# Reshaping a nanobody against an XRE-family helix-turn-helix domain

The starting design is a nanobody that sits with its three CDR loops and part of its framework against a largely helical surface. Its target is an XRE-family helix-turn-helix domain from a DNA-binding transcriptional regulator of Enterobacterales.

Target: MVPKRLKEARMEAGLSQAKLSQLLSVEEGVNTRSRFSSYEVGRTEPPFSLVKKIAELLDYPANYFYTEDDDFAKAVLQFHRERTDPESNPHYNSVVIEARKLSSKLDKVRKTVAQLNEYLKE

Starting design: DVQLVESGGGLVQPGGSLRLSCAASESIISLYNMAWYRQGPGEQRELVAVILRSGTTYYADSVKGRFTISRDNAKNMVYLLMSNLRPEDTAVYYCNRFGGGPWGQGTQVTVSS

Predicted complex (target, then binder):
Amino acid sequence: MVPKRLKEARMEAGLSQAKLSQLLSVEEGVNTRSRFSSYEVGRTEPPFSLVKKIAELLDYPANYFYTEDDDFAKAVLQFHRERTDPESNPHYNSVVIEARKLSSKLDKVRKTVAQLNEYLKE
Amino acid sequence: DVQLVESGGGLVQPGGSLRLSCAASESIISLYNMAWYRQGPGEQRELVAVILRSGTTYYADSVKGRFTISRDNAKNMVYLLMSNLRPEDTAVYYCNRFGGGPWGQGTQVTVSS
């Protein structure tokens, strides 16, 4: 597991290491704590079963936690987040997203100009 | 934009029960891990319970064994059944996707003798 990926995901969810450990300990019924501080510095390796639970809880793709390249990790996460957009193509994540954002912005500008033209006629 | 509307709060005696409801304006609850949060007077908003898309649940230690989160994807609803309520459970309760915002108005729960 890539330690900085765990830290990044936890912090984005607004969870402390203690809170994340508390949530997952209760659900699993395990008396051994996950040593999230040790996982996040790379001193110990979490079992894959725990990484899957973290991924499901935080709504991250599990492969994110095993992706060393920063740009690819961002792409993997972005692809996962776009799965709920019915207009998204799952094979074209960053370029398609940016094109749709620009298209949506252009449509809003076009509508605003049309509204201004109607006011000027009155 | 999806709107989440919390309801079911009220004034209740210690040891009492309430069921909170969260309704979404669109059929999107099945797409997300959903959560209840609460904010007491002068306190920061805290996580109370989480229910995953799979149905797996997680609880804060302060409410474990007393609160039950559930979802009904067909009705596009999330619930929080609160039992054995204590004065420290007094707060405004908010529903949201886990890790999300923006926040709705919430529903007030007051536990007082």

All structures and outcomes here are computed, with each verdict resting on the score of a predicted interface rather than an experiment. Numbering is sequential along each chain, not by an antibody scheme.

In CDR2, Tyr58 lies across the target's Leu23, Leu24, Glu27 and Leu57, while Leu52 and Ser54 meet target Glu56 and Arg53 pairs with target Asp59. In CDR1, Asn33 hydrogen-bonds to the target backbone at Glu56 and Leu57, and Leu31 rests on target Thr84. Phe98 of CDR3 covers target Leu15 and Leu57, and the framework leans on target Lys19, Gln22 and Leu23.

## 1. Y58F and G99K

With Y58F and G99K, the design ranks lower than the start, which remains the current lead. Binder Phe58 keeps the tyrosine's leucine contacts but loses target Glu27. Lys99 forms a salt bridge with target Asp85, where glycine had no lasting partner. The nanobody also shifts, and its Phe98 leaves target Leu15. Neither change can be blamed alone.

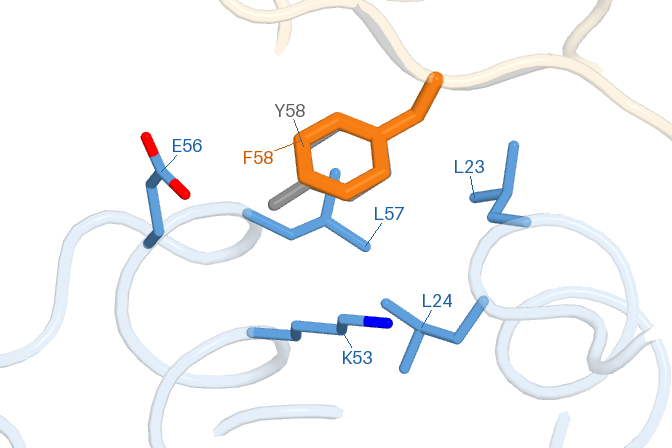
Y58F near target Leu23, Leu24 and Leu57, with the old binder overlaid on the new pose, the old side chain gray, the new one orange and target residues blue. Throughout, dashed lines are the polar contacts of just the one model drawn; the text follows the consensus of the predictions, so the two can differ.

## 2. Y32L

Y32L is disfavored by the calculation. The binder's Tyr32 only grazes target Thr84, and leucine finds no consistent partner. So faint a contact does not explain the loss.

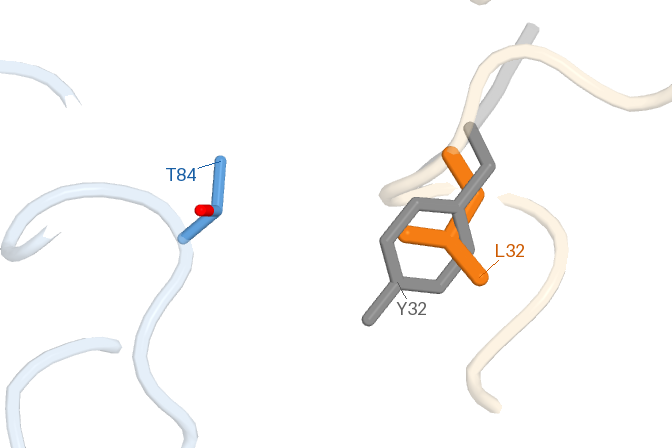
Y32L beside target Thr84.

## 3. L31Y, L52T and Y58F

Computed binding goes up with L31Y, L52T and Y58F, and this design becomes the current lead. In a shifted pose, binder position 31 moves from target Thr84 to Pro86, and the binder's Arg53 takes over the Thr84 contact. Thr52 gives up leucine's contact with target Leu57 but hydrogen-bonds to target Glu56, while Phe58 stays on the target's leucine patch. A hydroxyl plausibly suits a neighboring carboxylate better than leucine does, though the gain belongs to the changes together.

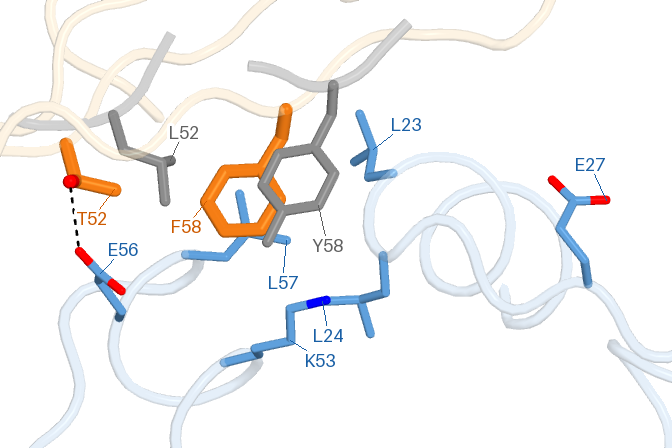
Y58F and L52T with target Leu23, Leu24, Glu27, Glu56 and Leu57.

## 4. R53S, F58M and F98M

The combination of R53S, F58M and F98M is inferior by the score. Serine cannot replace the arginine's salt bridge to target Asp59. Each methionine also covers less than the ring it replaces: Met58 retains only target Leu57, and Met98 only target Leu58. The pose moves, and lost charge pairing and thinner packing may both contribute.

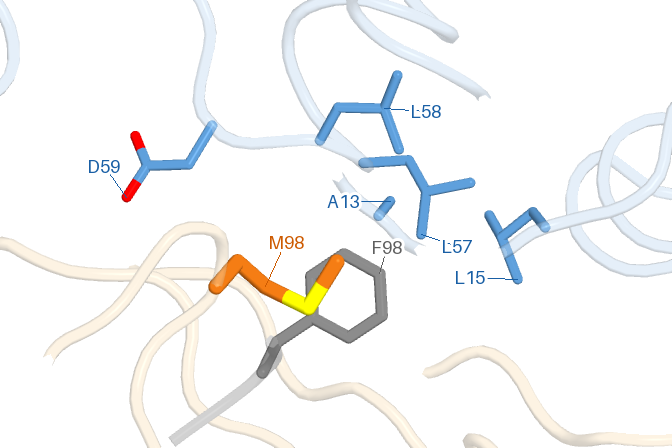
F98M among target Ala13, Leu15, Leu57 and Leu58.

## 5. F98L

The predicted effect of F98L is positive, and the change joins the current lead. Binder Phe98 reaches target Ala13, Leu15, Leu57 and Leu58, whereas leucine touches only Leu57 and Leu58. The smaller, branched side chain may fit these leucines more comfortably, although the contacts alone do not show why it wins.

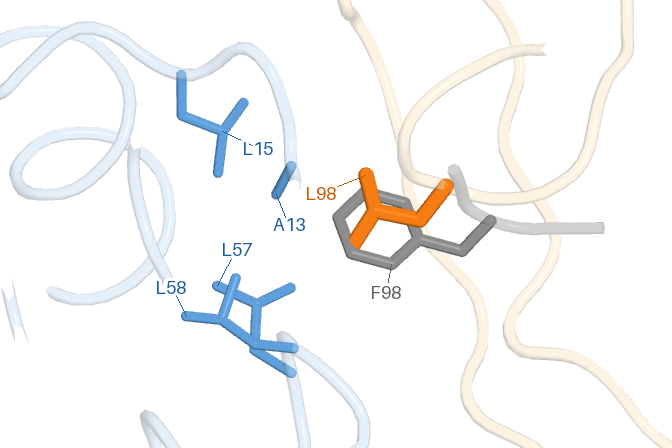
F98L with target Ala13, Leu15, Leu57 and Leu58.

## 6. S54Y and T56N

Adding S54Y and T56N sends computed binding down. Binder Tyr54 lies against target Glu56 without the hydrogen bond that serine makes, while Asn56 preserves threonine's bond to that glutamate. Framework Lys64 also loses its bond to the backbone of target Gln22. These missing polar contacts are a plausible cost, but neither change is tested alone.

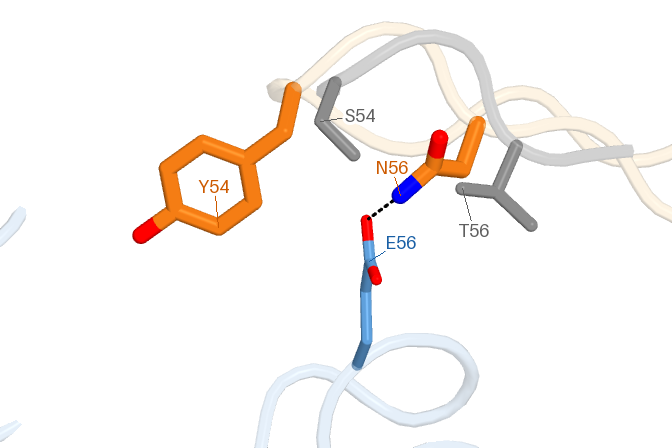
S54Y and T56N around target Glu56.

## 7. V50I, T52S and F58V

The design carrying V50I, T52S and F58V ranks far lower than the current lead. Binder Ile50 still meets target Leu57, but Ser52 scarcely reaches target Glu56, and Val58 keeps only Leu23 of the target's leucine patch. As the binder shifts, its Ser54 and Thr56 also lose their hydrogen bonds to Glu56. CDR2 appears to lose its hydrophobic and polar grips together.

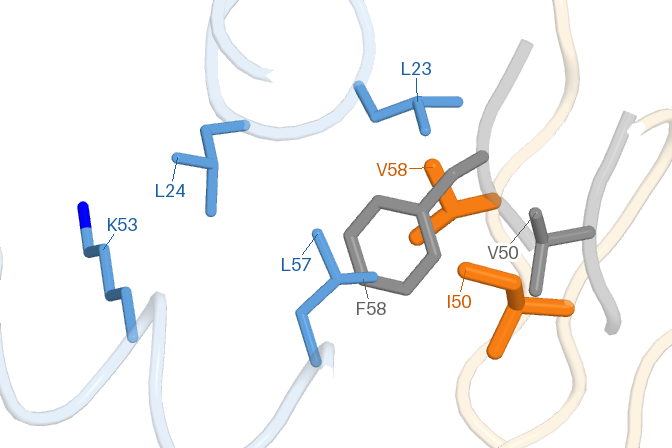
F58V and V50I against target Leu23, Leu24 and Leu57.

## 8. S54N, F58V and G99D

The calculation strongly disfavors S54N, F58V and G99D together. Binder Asn54 still bonds to target Glu56, but Thr52 and Thr56 no longer do in the shifted pose. Val58 loses target Leu24. Asp99 gains contact with target Arg81, yet brings a negative charge near target Asp59. Repulsion may add to poorer packing, and both designs containing Val58 fall steeply, suggesting that valine is too small here.

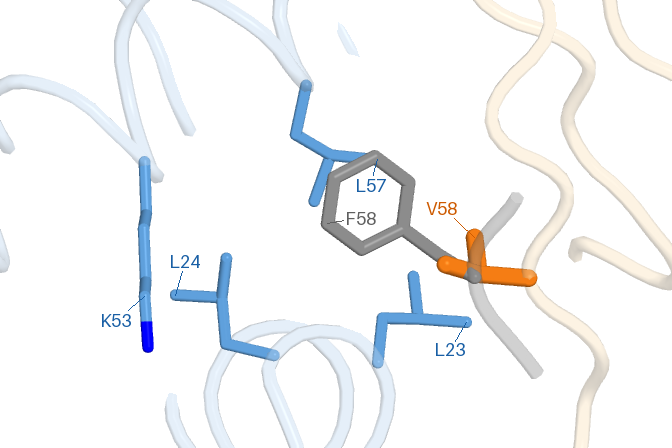
F58V facing target Leu23, Leu24, Lys53 and Leu57.

## 9. T52R

On its own, T52R has a negative predicted effect. The binder trades threonine's hydrogen bond to target Glu56 for salt bridges with target Glu27 and Glu56. That looks attractive, but the nanobody now adopts a different pose. The long arginine probably cannot fit the arrangement that threonine supports.

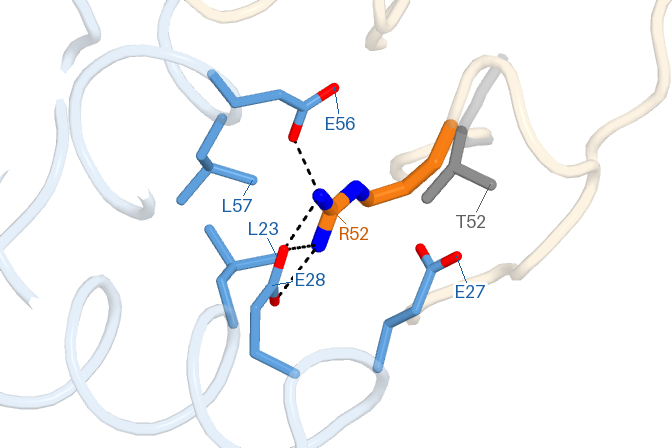
T52R with target Glu27, Glu56 and Leu57, the old binder overlaid on the new pose.

## 10. R53Y

R53Y is inferior to the current lead by the score. Binder Arg53 pairs with target Asp59 and rests on target Thr84, whereas tyrosine, in a shifted pose, merely brushes target Asp59 and Arg83. This isolated change suggests that the positive charge matters and that bulk cannot substitute for it.

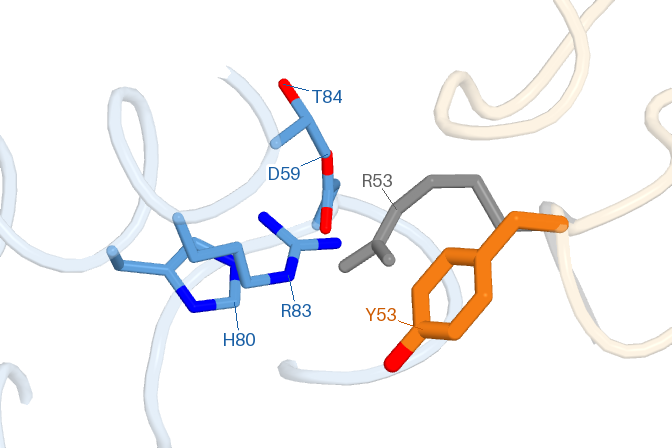
R53Y near target Asp59, His80, Arg83 and Thr84.

## 11. N33S, R53H and Y59V

Computed binding goes down sharply with N33S, R53H and Y59V. The shorter Ser33 loses asparagine's bonds to the target backbone at Glu56 and Leu57, and His53 loses the salt bridge to target Asp59. The binder shifts, and its Val59 backbone and Asp61 gain hydrogen bonds to target Gln22. These gains at the edge apparently cannot repay the central losses.

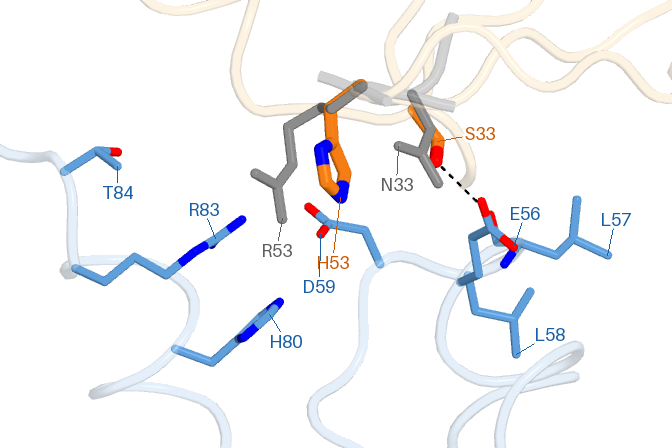
N33S and R53H with target Glu56, Leu57, Asp59 and Thr84.

## 12. S30Q

S30Q leaves computed binding about the same, so the current lead stands. Neither serine nor glutamine at this CDR1 position holds a lasting contact with the target, which fits the neutral result.

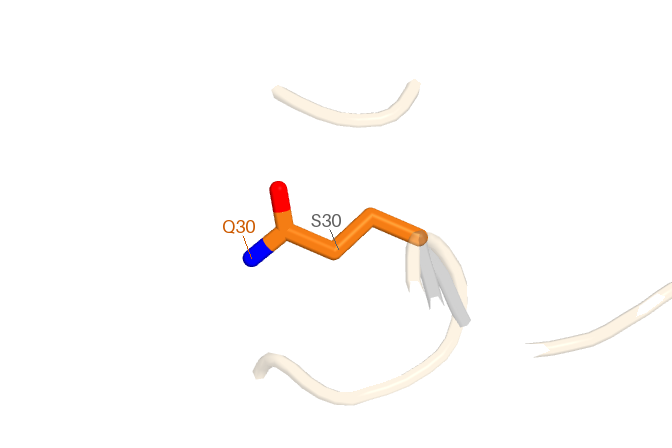
S30Q, with the old binder overlaid on the new pose and no target residue near enough to draw.

## 13. N33T, F58H and L98F

Together, N33T, F58H and L98F are far inferior by the score. The nanobody cannot be placed reliably, so its new contacts are unknown. In the current lead, Asn33 bonds to the target backbone while Phe58 and Leu98 cover target leucines. Disturbing them all at once may leave too little to anchor the binder.

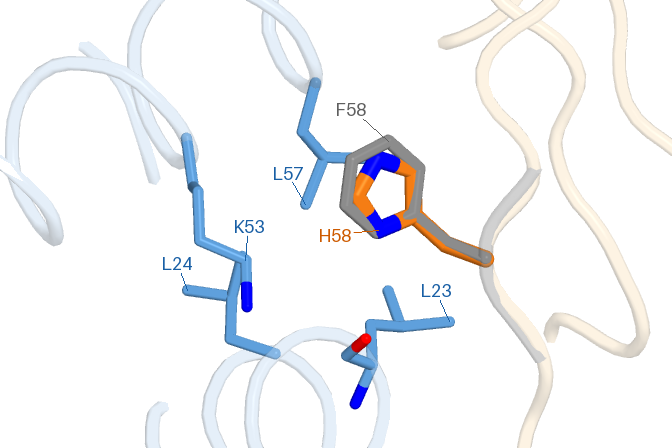
F58H overlaid on the earlier design's pose, beside target Leu23, Leu24 and Leu57.

## 14. N33Y, T56N and L98F

The predicted effect of N33Y, T56N and L98F is strongly negative. Again no trustworthy pose emerges. Binder Asn56 and Phe98 have each appeared in designs that do dock, so suspicion falls on Tyr33, a bulky ring where asparagine closely approaches the target backbone. That remains an inference.

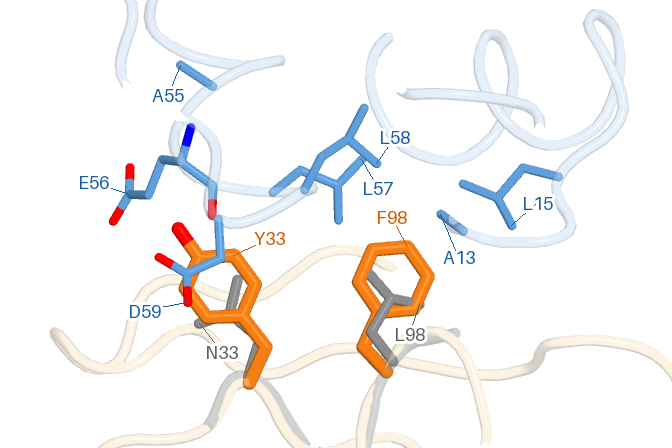
N33Y and L98F overlaid on the earlier design's pose, near target Leu15, Glu56, Leu57 and Leu58.

## 15. S30Q and G99K

With S30Q and G99K, the design ranks higher and becomes the current lead. Binder Gln30 still has no steady partner. Gly99 only skims target Glu12 and Ala13, but lysine reaches target Asp85 and Glu87 and forms salt bridges with both. Since S30Q alone is neutral, the lysine probably supplies the gain. G99K also appears in the unsuccessful first design, where it pairs only with Asp85, so its value may depend on the surrounding interface.

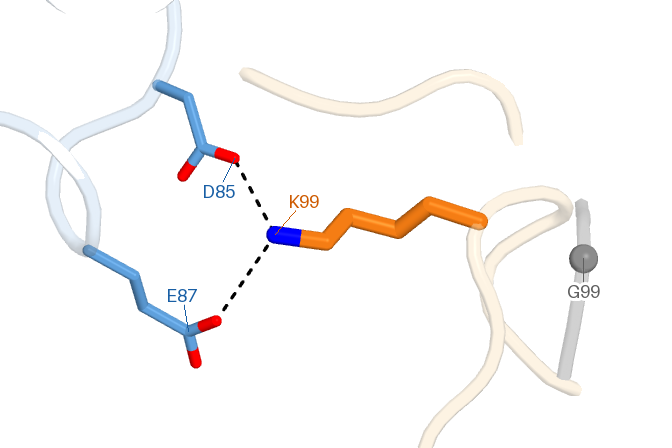
G99K with target Asp85 and Glu87, the old binder overlaid on the new pose.

## 16. Y31L and F58H

The pair Y31L and F58H is disfavored by the calculation. Binder Leu31 still lies on target Pro86 and Tyr92 but cannot make tyrosine's hydrogen bond to Tyr92. His58 gains a bond to the backbone of target Leu23 while losing Leu24, and Lys99 parts from target Glu87. A polar ring may suit the leucine patch poorly, though either change could be responsible.

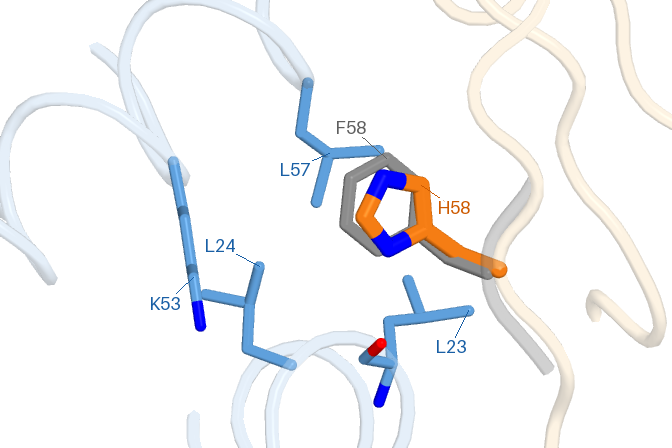
F58H against target Leu23, Leu24, Lys53 and Leu57.

## 17. Y32H, T52I and L98M

Combining Y32H, T52I and L98M gives a design that ranks lower. In the current lead, Tyr32 hydrogen-bonds to target Asp85 and touches Pro86, whereas histidine merely rests on Asp85. Ile52 lacks the hydroxyl that bonds to target Glu56, and Met98 leaves target Leu57 and Leu58 for Ala13. Any of these losses could contribute.

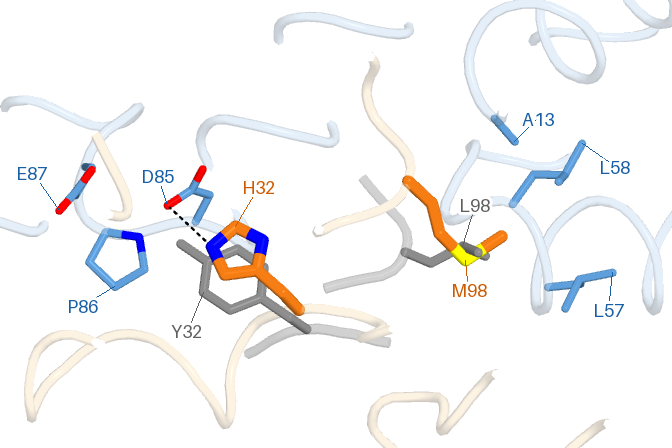
L98M and Y32H with target Ala13, Leu57, Leu58, Asp85 and Pro86.

## 18. T56S

T56S is roughly level with the current lead by the score and is not carried forward. Binder Ser56 keeps the hydrogen bond to target Glu56 and loses only threonine's packing against it, suggesting that the methyl group adds little.

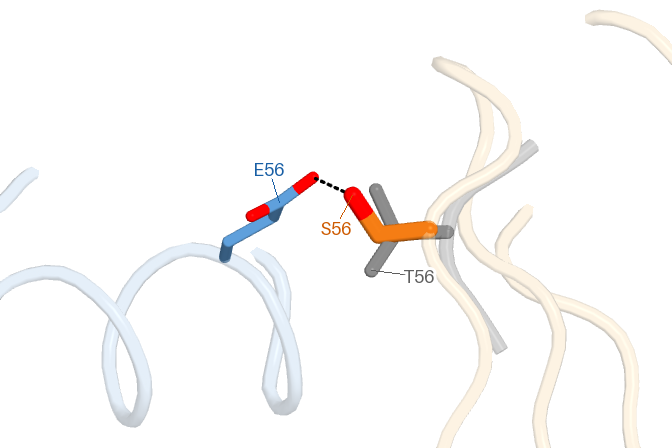
T56S beside target Glu56.

## The final design and what the target wants

The best overall is design 15, which carries S30Q, L31Y, L52T, Y58F, F98L and G99K. It ranks far higher than the start, and its interface is predicted with confidence.

Final design: DVQLVESGGGLVQPGGSLRLSCAASESIIQYYNMAWYRQGPGEQRELVAVITRSGTTFYADSVKGRFTISRDNAKNMVYLLMSNLRPEDTAVYYCNRLKGGPWGQGTQVTVSS

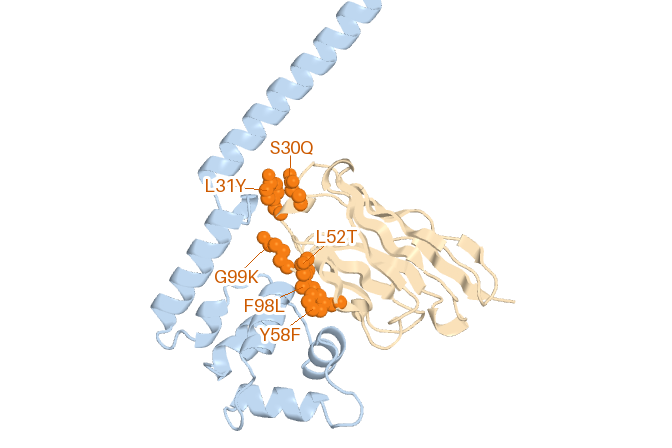
The whole final complex, with the target pale blue, the binder pale orange and side chains that differ from the start as orange spheres.

The predictions favor hydrophobic cover for the target's leucines: phenylalanine at binder position 58 over Leu23, Leu24 and Leu57, and leucine rather than phenylalanine at 98 against Leu57 and Leu58. Alongside, they favor compact hydrogen-bonding side chains, with binder Asn33 on the target backbone and hydroxyls at 52, 54 and 56 around target Glu56. Serine and threonine serve about equally at 56.

They also favor positive charges facing the target's other acids, with binder Arg53 at Asp59, Lys99 at Asp85 and Glu87, and Arg97 at Glu87. Binder tyrosines 31 and 32 cover target Asp85, Pro86 and Tyr92. Binder Glu26 and Glu46 pair with target Arg100 and Lys19 respectively, though they, like Arg97, are never varied.

The clearest things to avoid, from single changes, are leucine at binder position 32, arginine at 52 and tyrosine at 53. Replacing Asn33, putting valine, methionine or histidine at 58, methionine at 98 or aspartate at 99 is disfavored too, but only tested in combinations. Across these predictions, a new salt bridge or hydrogen bond tends not to help when the contacts around target Glu56 and Leu57 are disturbed.